User: The target is a pectinesterase inhibitor domain-containing protein from asterids: MRGRNRIALSDCIDCFQDAIDNLHDSLNVLRSLTGKTFGSKIGDITTWVSGALTDQDTCLDGFDSVQNIRQVTLVQNLVTYVTYVTSNALALVSKLATTGPESLINLRW

The starting binder is an antibody Fv: VH: QVQLVQSGAEVKKPGASVKVSCKASGYRSGKSVLHWVRQAPGQRPEWMGWILIKYGVTKYSQKFQDRVNLTRDTSASTVFMELINLRFEDTAIYYCIRFSYRAPWGQGTLVTVSS VL: EIVLTQSPLSLPVTLGQPASISCRSSQDLPYRSRSRFFNWFQQRPGQSPRRLIYKVSNRASGVPDRFSGSGSGTDFTLRISRVEAEDIGVYYCMQNDHLPYTFGQGTRLEIK

The two are predicted to dock like this:
Amino acid sequence: MRGRNRIALSDCIDCFQDAIDNLHDSLNVLRSLTGKTFGSKIGDITTWVSGALTDQDTCLDGFDSVQNIRQVTLVQNLVTYVTYVTSNALALVSKLATTGPESLINLRW
Amino acid sequence: QVQLVQSGAEVKKPGASVKVSCKASGYRSGKSVLHWVRQAPGQRPEWMGWILIKYGVTKYSQKFQDRVNLTRDTSASTVFMELINLRFEDTAIYYCIRFSYRAPWGQGTLVTVSS
Amino acid sequence: EIVLTQSPLSLPVTLGQPASISCRSSQDLPYRSRSRFFNWFQQRPGQSPRRLIYKVSNRASGVPDRFSGSGSGTDFTLRISRVEAEDIGVYYCMQNDHLPYTFGQGTRLEIK
Repeated sequence: MRGRNRIALSDCIDCFQDAIDNLHDSLNVLRSLTGKTFGSKIGDITTWVSGALTDQDTCLDGFDSVQNIRQVTLVQNLVTYVTYVTSNALALVSKLATTGPESLINLRW
Repeated sequence: QVQLVQSGAEVKKPGASVKVSCKASGYRSGKSVLHWVRQAPGQRPEWMGWILIKYGVTKYSQKFQDRVNLTRDTSASTVFMELINLRFEDTAIYYCIRFSYRAPWGQGTLVTVSS
Repeated sequence: EIVLTQSPLSLPVTLGQPASISCRSSQDLPYRSRSRFFNWFQQRPGQSPRRLIYKVSNRASGVPDRFSGSGSGTDFTLRISRVEAEDIGVYYCMQNDHLPYTFGQGTRLEIK
């Protein structure tokens, strides 16, 4: 792997470690939401999911200037799919934040 | 490479509003979160909010919540930051940013509020 | 909101000598496991801010190795091992762990 490709891949791995940590923290908090904690905790979840999306963008930026070999293209396609899923999750969390804990009560059924 | 191009400098009177555009060109523009940050002369940068372009979902800093509105035109891959009821202290450079560790800040848009 | 407090706010340094800038956070940033959401920016006169350090200690692309970052918990430090004339400017710490993202007051580095 060329030097630029190796640097980009290494940075992308670091980005995904951060993204995974943010998403795990978001899931842990989401599982424990109560009406009492909703306001402060939904803000944390929103922050961390948006941070994960930023990390994924950072990974893809690192590949913009490297040679497009098969392995680089495969990684770019996978990360692009992950950004699609993550952006959908952010939209859902943000909608939950604006509709309040009543939506949690209705959805748990 | 994703590139962000902002509209030009503006001069406004107190009480007016300003609408700054930021066009995202290149690949993934529709899936990005774009952040708005401003920096007044001699002051630290301040985060104002973000918008998720695909869905138009926003988050605002509490400081700006009552005066800022972020919108988008997905067909043009363009985001708009509107700030209303301008004051002299709103004089600043306004940046549209992708906060990616690899994305440099652009030149921003200077908004000057003067009578 | 997380408040970042820089020290010193003004830092005159002799060319070729080391410089050190401190930043203290009002909350423990790595409460989740690691202090990875802390950055240092450089703003040269007339320019936009430029990222120097991300995730506490990682140098951004193109940043000379005379710049280093360290810290954990609430205390973070930027070090310049040998100050050069091009290092004149304002240095900001920044956290991106919690919204709103916040910056320190800035440290103005000047050559004596």

Where do they meet?

Expert: On a helical face of the target. Basic binder side chains pair with its acidic Asp11, Asp18, Asp25, Asp57 and Asp61, while CDR-H2 covers an uncharged patch around Ser87, Leu90 and Ala91. Binder residues are marked heavy or light, the rest are the target's, and numbering is sequential along each chain. All structures, and all verdicts on binding, are computed rather than measured.

User: What do heavy K54R and light D97K do to affinity?

Expert: They raise predicted affinity, and both enter the working design. Heavy residue 54 in CDR-H2 only grazes Tyr84 and Asn88 before and after, as light residue 97 in CDR-L3 does Thr47 and Trp48. These contacts don't explain the gain, though extra positive charge may suit this acidic face.

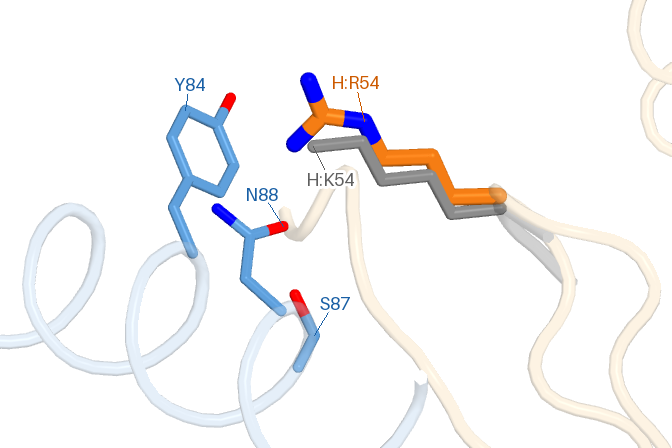
Heavy K54R is shown with the old side chain gray, the new one orange, and target Tyr84, Ser87 and Asn88 blue. Each close-up shows one of several predicted models, with close polar atoms joined by dashes; the text goes by what most predictions agree on, which may be fewer bonds.

User: Tell me whether heavy L52V with light Y101E binds better or worse than the working design.

Expert: Far worse, by prediction, so neither is kept. Heavy Leu52 in CDR-H2 rests against Ser87, Leu90 and Ala91, whereas the shorter valine meets Leu53 instead. Light Tyr101 in CDR-L3 brushes Thr47 and Ser50, and glutamate finds no lasting partner. Lost hydrophobic packing and added negative charge could both contribute.

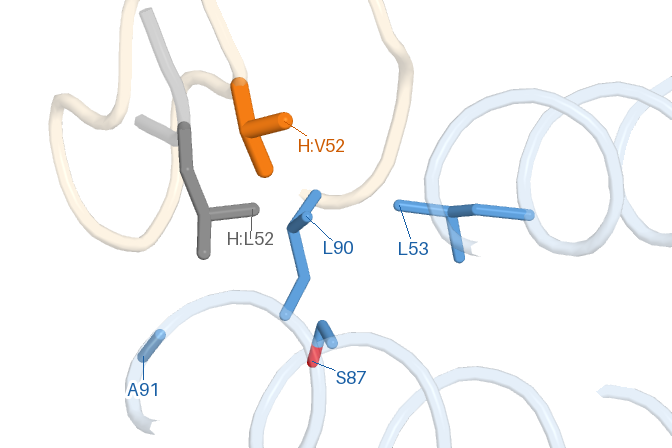
Heavy L52V is shown with target Leu53, Ser87, Leu90 and Ala91.

User: How would heavy R28N and heavy R98Y change engagement with the target?

Expert: They weaken modelled engagement and are dropped. Heavy Arg28 in CDR-H1 lies against Leu60 and forms salt bridges with Asp61 and Asp64; asparagine merely skims Leu60. Heavy Arg98 in CDR-H3 also pairs with Asp61, while tyrosine holds nothing steadily. Removing positive charges beside these aspartates is the likely cost.

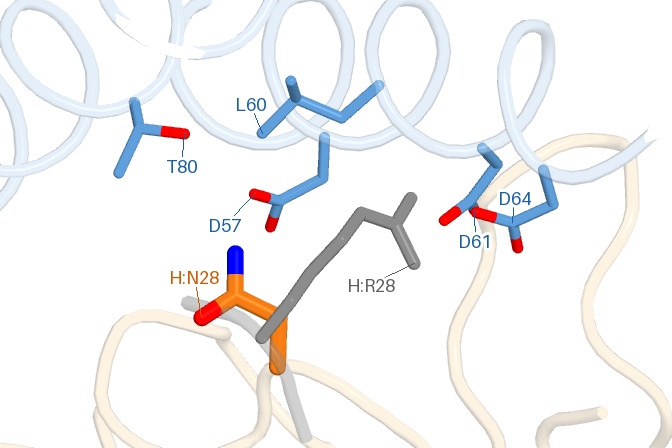
Heavy R28N is shown with target Asp57, Leu60, Asp61 and Asp64.

User: For heavy K31T with heavy F99Y, which way does binding move?

Expert: Predicted binding stays about level, and the working design takes neither substitution. Heavy Lys31 in CDR-H1 contacts Thr83 and Tyr84, and threonine retains Tyr84. At heavy 99 in CDR-H3, either ring hardly reaches Thr54, so the added hydroxyl seems to have little to do.

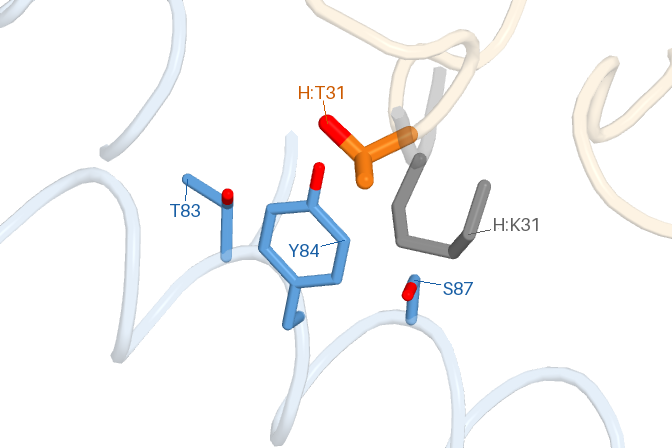
Heavy K31T is shown with target Thr83, Tyr84 and Ser87.

User: What happens if we go with heavy L52N and light H98K?

Expert: Binding is predicted to get much weaker, so both are discarded. Asparagine only skirts Leu53, Ser87 and Leu90, giving up the packing of heavy Leu52. In CDR-L3, light His98 hydrogen-bonds to Asp44, which lysine scarcely meets. Together with the valine result, this suggests heavy 52 needs both reach and nonpolar character, though neither step isolates it.

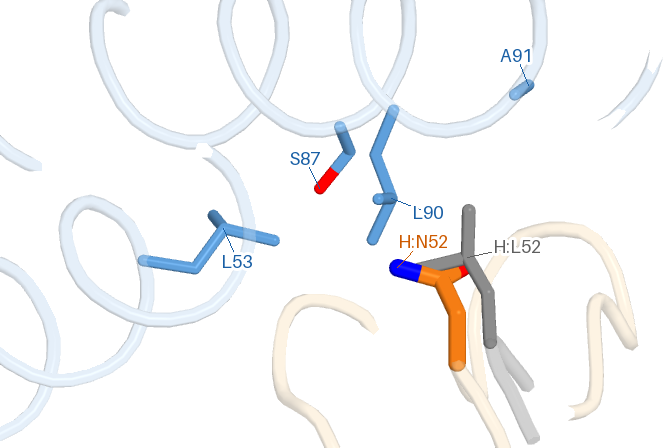
Heavy L52N is shown with target Leu53, Ser87, Leu90 and Ala91.

User: What do heavy K31L and light S35R do to affinity?

Expert: Computed affinity rises, and both join the working design. Heavy Leu31 leaves Thr83 and Tyr84 and just brushes Asp57, while light residue 35 in CDR-L1 loses its faint touch on Asp18. The benefit may be indirect: heavy Ser32 and heavy Val33 settle against Leu53, and heavy Ser32 gains a backbone hydrogen bond to Asp57, although heavy Arg28 releases Leu60 and Asp61.

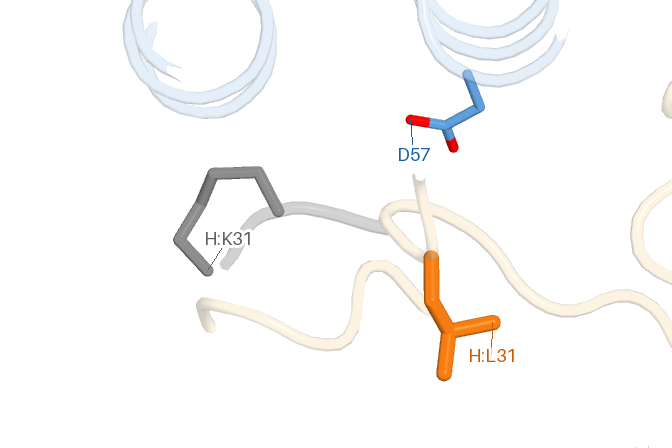
Heavy K31L is shown with target Asp57, the old binder laid onto the new pose.

User: Is binding better or worse with heavy G30R and light L99S?

Expert: Better, in the prediction, and both are carried forward. Heavy Gly30 in CDR-H1 grazes Asp57 and Leu60, yet arginine has no stable partner. In CDR-L3, serine largely gives up light Leu99's packing against Thr47. Light Tyr101 now rests there, and heavy Lys59 gains hydrogen bonds to Thr46 and the Gly43 backbone. The smaller serine may make room for them, and arginine may add longer-range attraction.

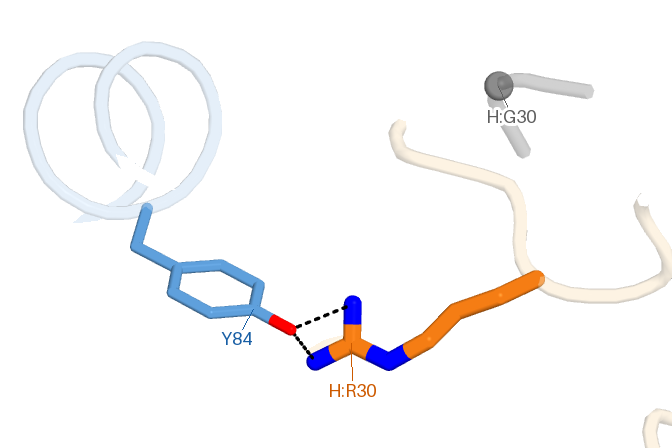
Heavy G30R is shown with target Tyr84, the old binder laid onto the new pose.

User: How would heavy S100L and light R36K alter engagement?

Expert: They are predicted to weaken it, so the working design stands. Heavy Ser100 in CDR-H3 hydrogen-bonds to Thr58; leucine presses against Asp57, Thr58 and Asp61 with no hydroxyl to offer. Light Arg36 in CDR-L1 lies along Asp18, Asp21 and Asn22, hydrogen-bonding to Asn22 and pairing with Asp25. Lysine keeps none of this, suggesting that charge alone cannot replace arginine's broad guanidinium group.

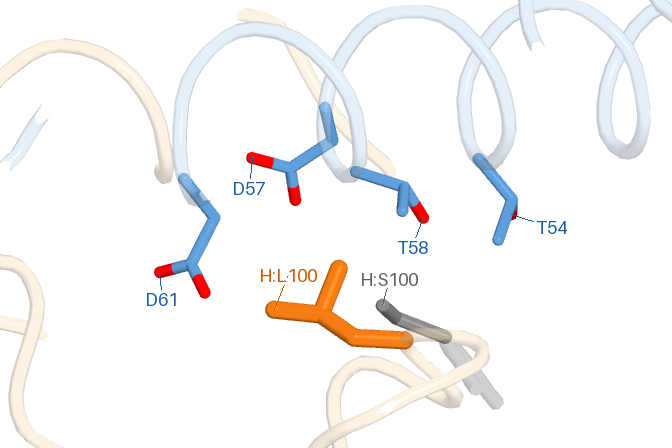
Heavy S100L is shown with target Thr54, Asp57, Thr58 and Asp61.

User: In which direction do heavy R28N and heavy S32I take binding?

Expert: Downward, as modelled, and neither stays. In the working design, heavy Arg28 pairs with Asp57 and Asp61 and leans on Leu60, all of which asparagine loses. Nearby in CDR-H1, heavy Ile32 keeps Leu53 and adds Tyr84 but forfeits serine's hydrogen bonds to Asp57. The extra packing apparently cannot repay the lost polar contacts.

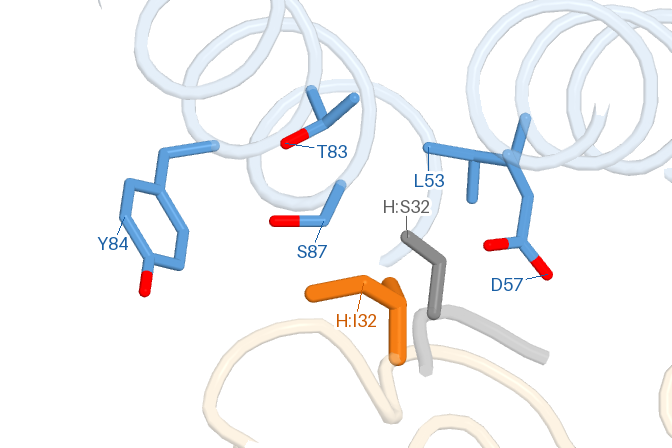
Heavy S32I is shown with target Leu53, Asp57 and Tyr84.

User: What happens with heavy Y101K and light Y101V?

Expert: Predicted binding gets weaker, and both are set aside. Heavy Tyr101 in CDR-H3 sits against Cys15 and Thr58; lysine keeps Thr58 and trades Cys15 for a salt bridge to Asp11. Light Val101 loses tyrosine's contact with Thr47, and heavy Lys59 loses its bonds to Gly43 and Thr46. These losses seem to outweigh the new charge pair.

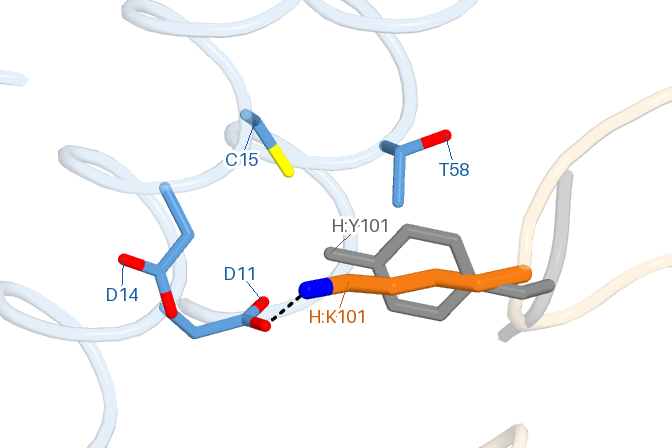
Heavy Y101K is shown with target Asp11, Asp14, Cys15 and Thr58.

User: What do heavy S100W and heavy R102I do to affinity?

Expert: They sharply lower predicted affinity and are not kept. Tryptophan exchanges heavy Ser100's hydrogen bond to Thr58 for packing against Thr54. Heavy Arg102, also in CDR-H3, pairs with Asp11 and contacts Thr58, Asp61 and Gly62; isoleucine holds none of them. The binder shifts, and heavy Ser32 and heavy Val33 leave Leu53. Added bulk and lost charge are both plausible causes.

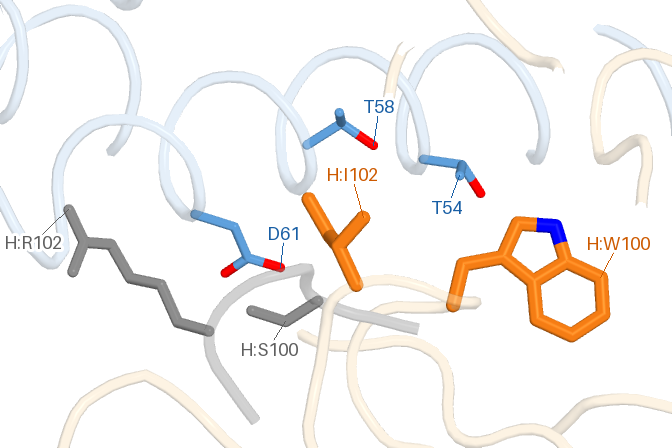
Heavy S100W and heavy R102I are shown with target Thr54, Thr58 and Asp61, the old binder laid onto the new pose.

User: Do heavy R98Y and light R36T leave binding better or worse?

Expert: Much worse, by prediction, so the working design is unchanged. Heavy Arg98 no longer bridges to Asp61, light Arg36's network around Asn22 and Asp25 disappears, and neither replacement makes a lasting contact. The pose moves, perhaps because two separate acidic patches lose an anchor at once.

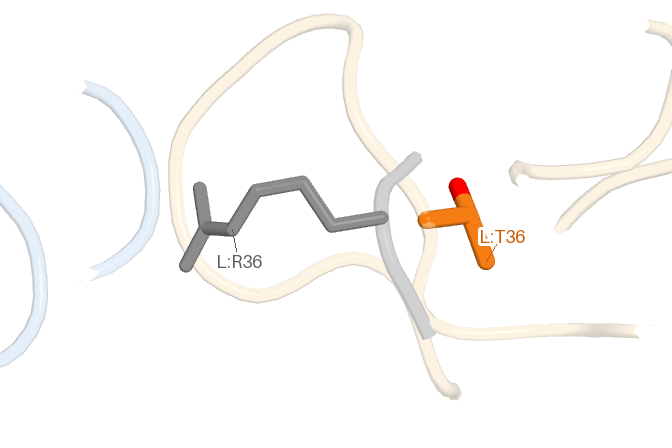
Light R36T is shown with the old binder laid onto the new pose and no target residue near enough to draw.

User: How would heavy R98N and light F37I change engagement?

Expert: Expected engagement weakens, and both are dropped. Heavy Asn98 only brushes Thr54, Asp57 and Asp61, with no salt bridge. Light Phe37 in CDR-L1 rests against Trp48, a contact isoleucine lacks. The binder repositions, and light Arg36 loses its bonds to Asn22 and Asp25. Either the missing charge or the missing aromatic ring could be responsible.

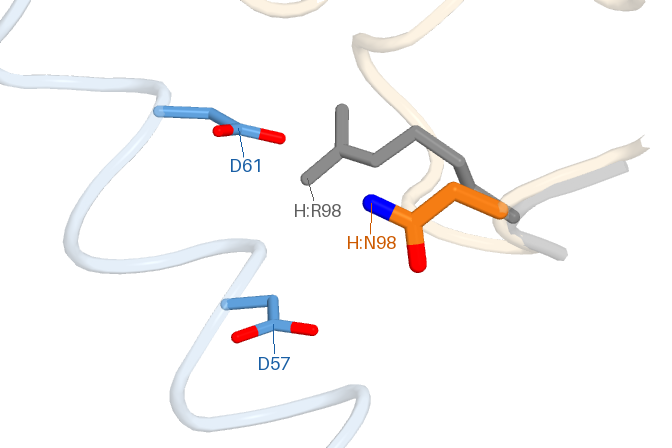
Heavy R98N is shown with target Asp57 and Asp61.

User: For heavy L52I with heavy F99L, which way does binding go?

Expert: Downward in the prediction, so neither is adopted. Heavy Ile52 keeps Leu90 and Ala91 but loses Ser87, while heavy Leu99 meets Leu53 and Thr54 more closely than phenylalanine does. Hydrogen bonds from the heavy Ser32 backbone to Asp57 and from heavy Lys59 to Gly43 also go. Shape may therefore matter even among hydrophobic side chains.

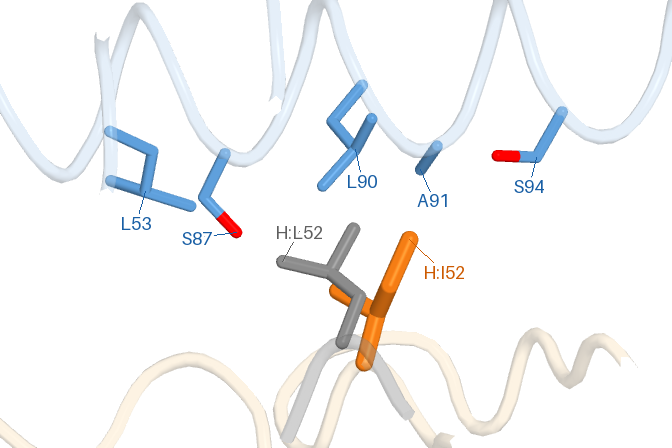
Heavy L52I is shown with target Ser87, Leu90 and Ala91.

User: What happens to binding if we go with heavy R54T and heavy K59S?

Expert: It is predicted to weaken, and both CDR-H2 substitutions are left out. Heavy Arg54 now lies against Tyr84, and heavy Lys59 hydrogen-bonds to Thr46, Thr47 and the Gly43 backbone. Threonine and serine make no steady contact, probably because they are too short, and both remove positive charge.

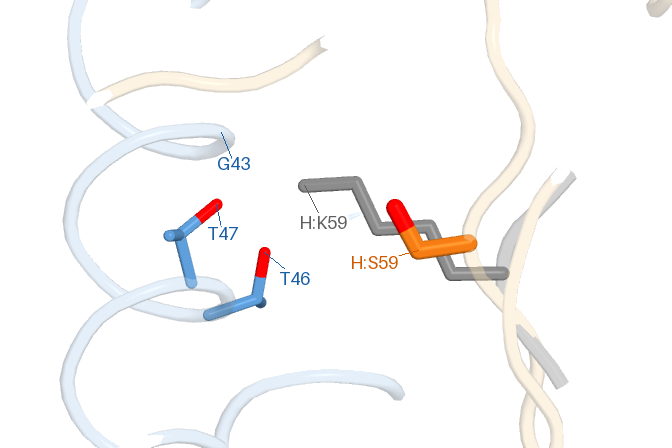
Heavy K59S is shown with target Gly43, Thr46 and Thr47.

User: Which design comes out best?

Expert: The one carrying heavy G30R, K31L and K54R with light S35R, D97K and L99S, predicted to bind far better than the start: VH: QVQLVQSGAEVKKPGASVKVSCKASGYRSRLSVLHWVRQAPGQRPEWMGWILIRYGVTKYSQKFQDRVNLTRDTSASTVFMELINLRFEDTAIYYCIRFSYRAPWGQGTLVTVSS VL: EIVLTQSPLSLPVTLGQPASISCRSSQDLPYRSRRRFFNWFQQRPGQSPRRLIYKVSNRASGVPDRFSGSGSGTDFTLRISRVEAEDIGVYYCMQNKHSPYTFGQGTRLEIK

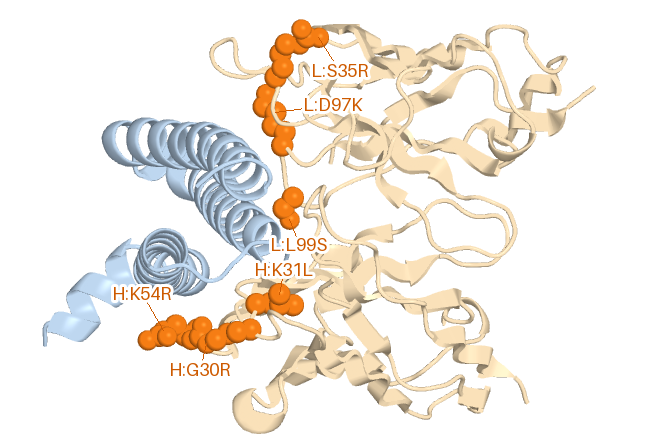
The final complex is shown with the target pale blue, the binder pale orange, and side chains that differ from the start as orange spheres.

User: What does this target want from a binder?

Expert: The predictions favor arginines facing its aspartates: heavy 28 and 98 around Asp57 and Asp61, heavy 102 at Asp11, and light 32, 34 and 36 around Asp21 and Asp25. They favor small hydrogen-bonding serines at heavy 32 and 100, and long side chains at heavy 54 and 59, with arginine reaching Tyr84 and lysine Thr46. For packing, they favor leucine at heavy 52 against Leu90 and Ala91, and aromatic rings at heavy 101, light 37 and light 101, against Thr58, Trp48 and Thr47 respectively.

Because the substitutions come in pairs, each preference is an inference. The predictions argue against neutralizing the salt-bridging arginines, assuming lysine can stand in for light Arg36, replacing those serines with bulky hydrophobic groups, reshaping heavy Leu52, or removing those rings.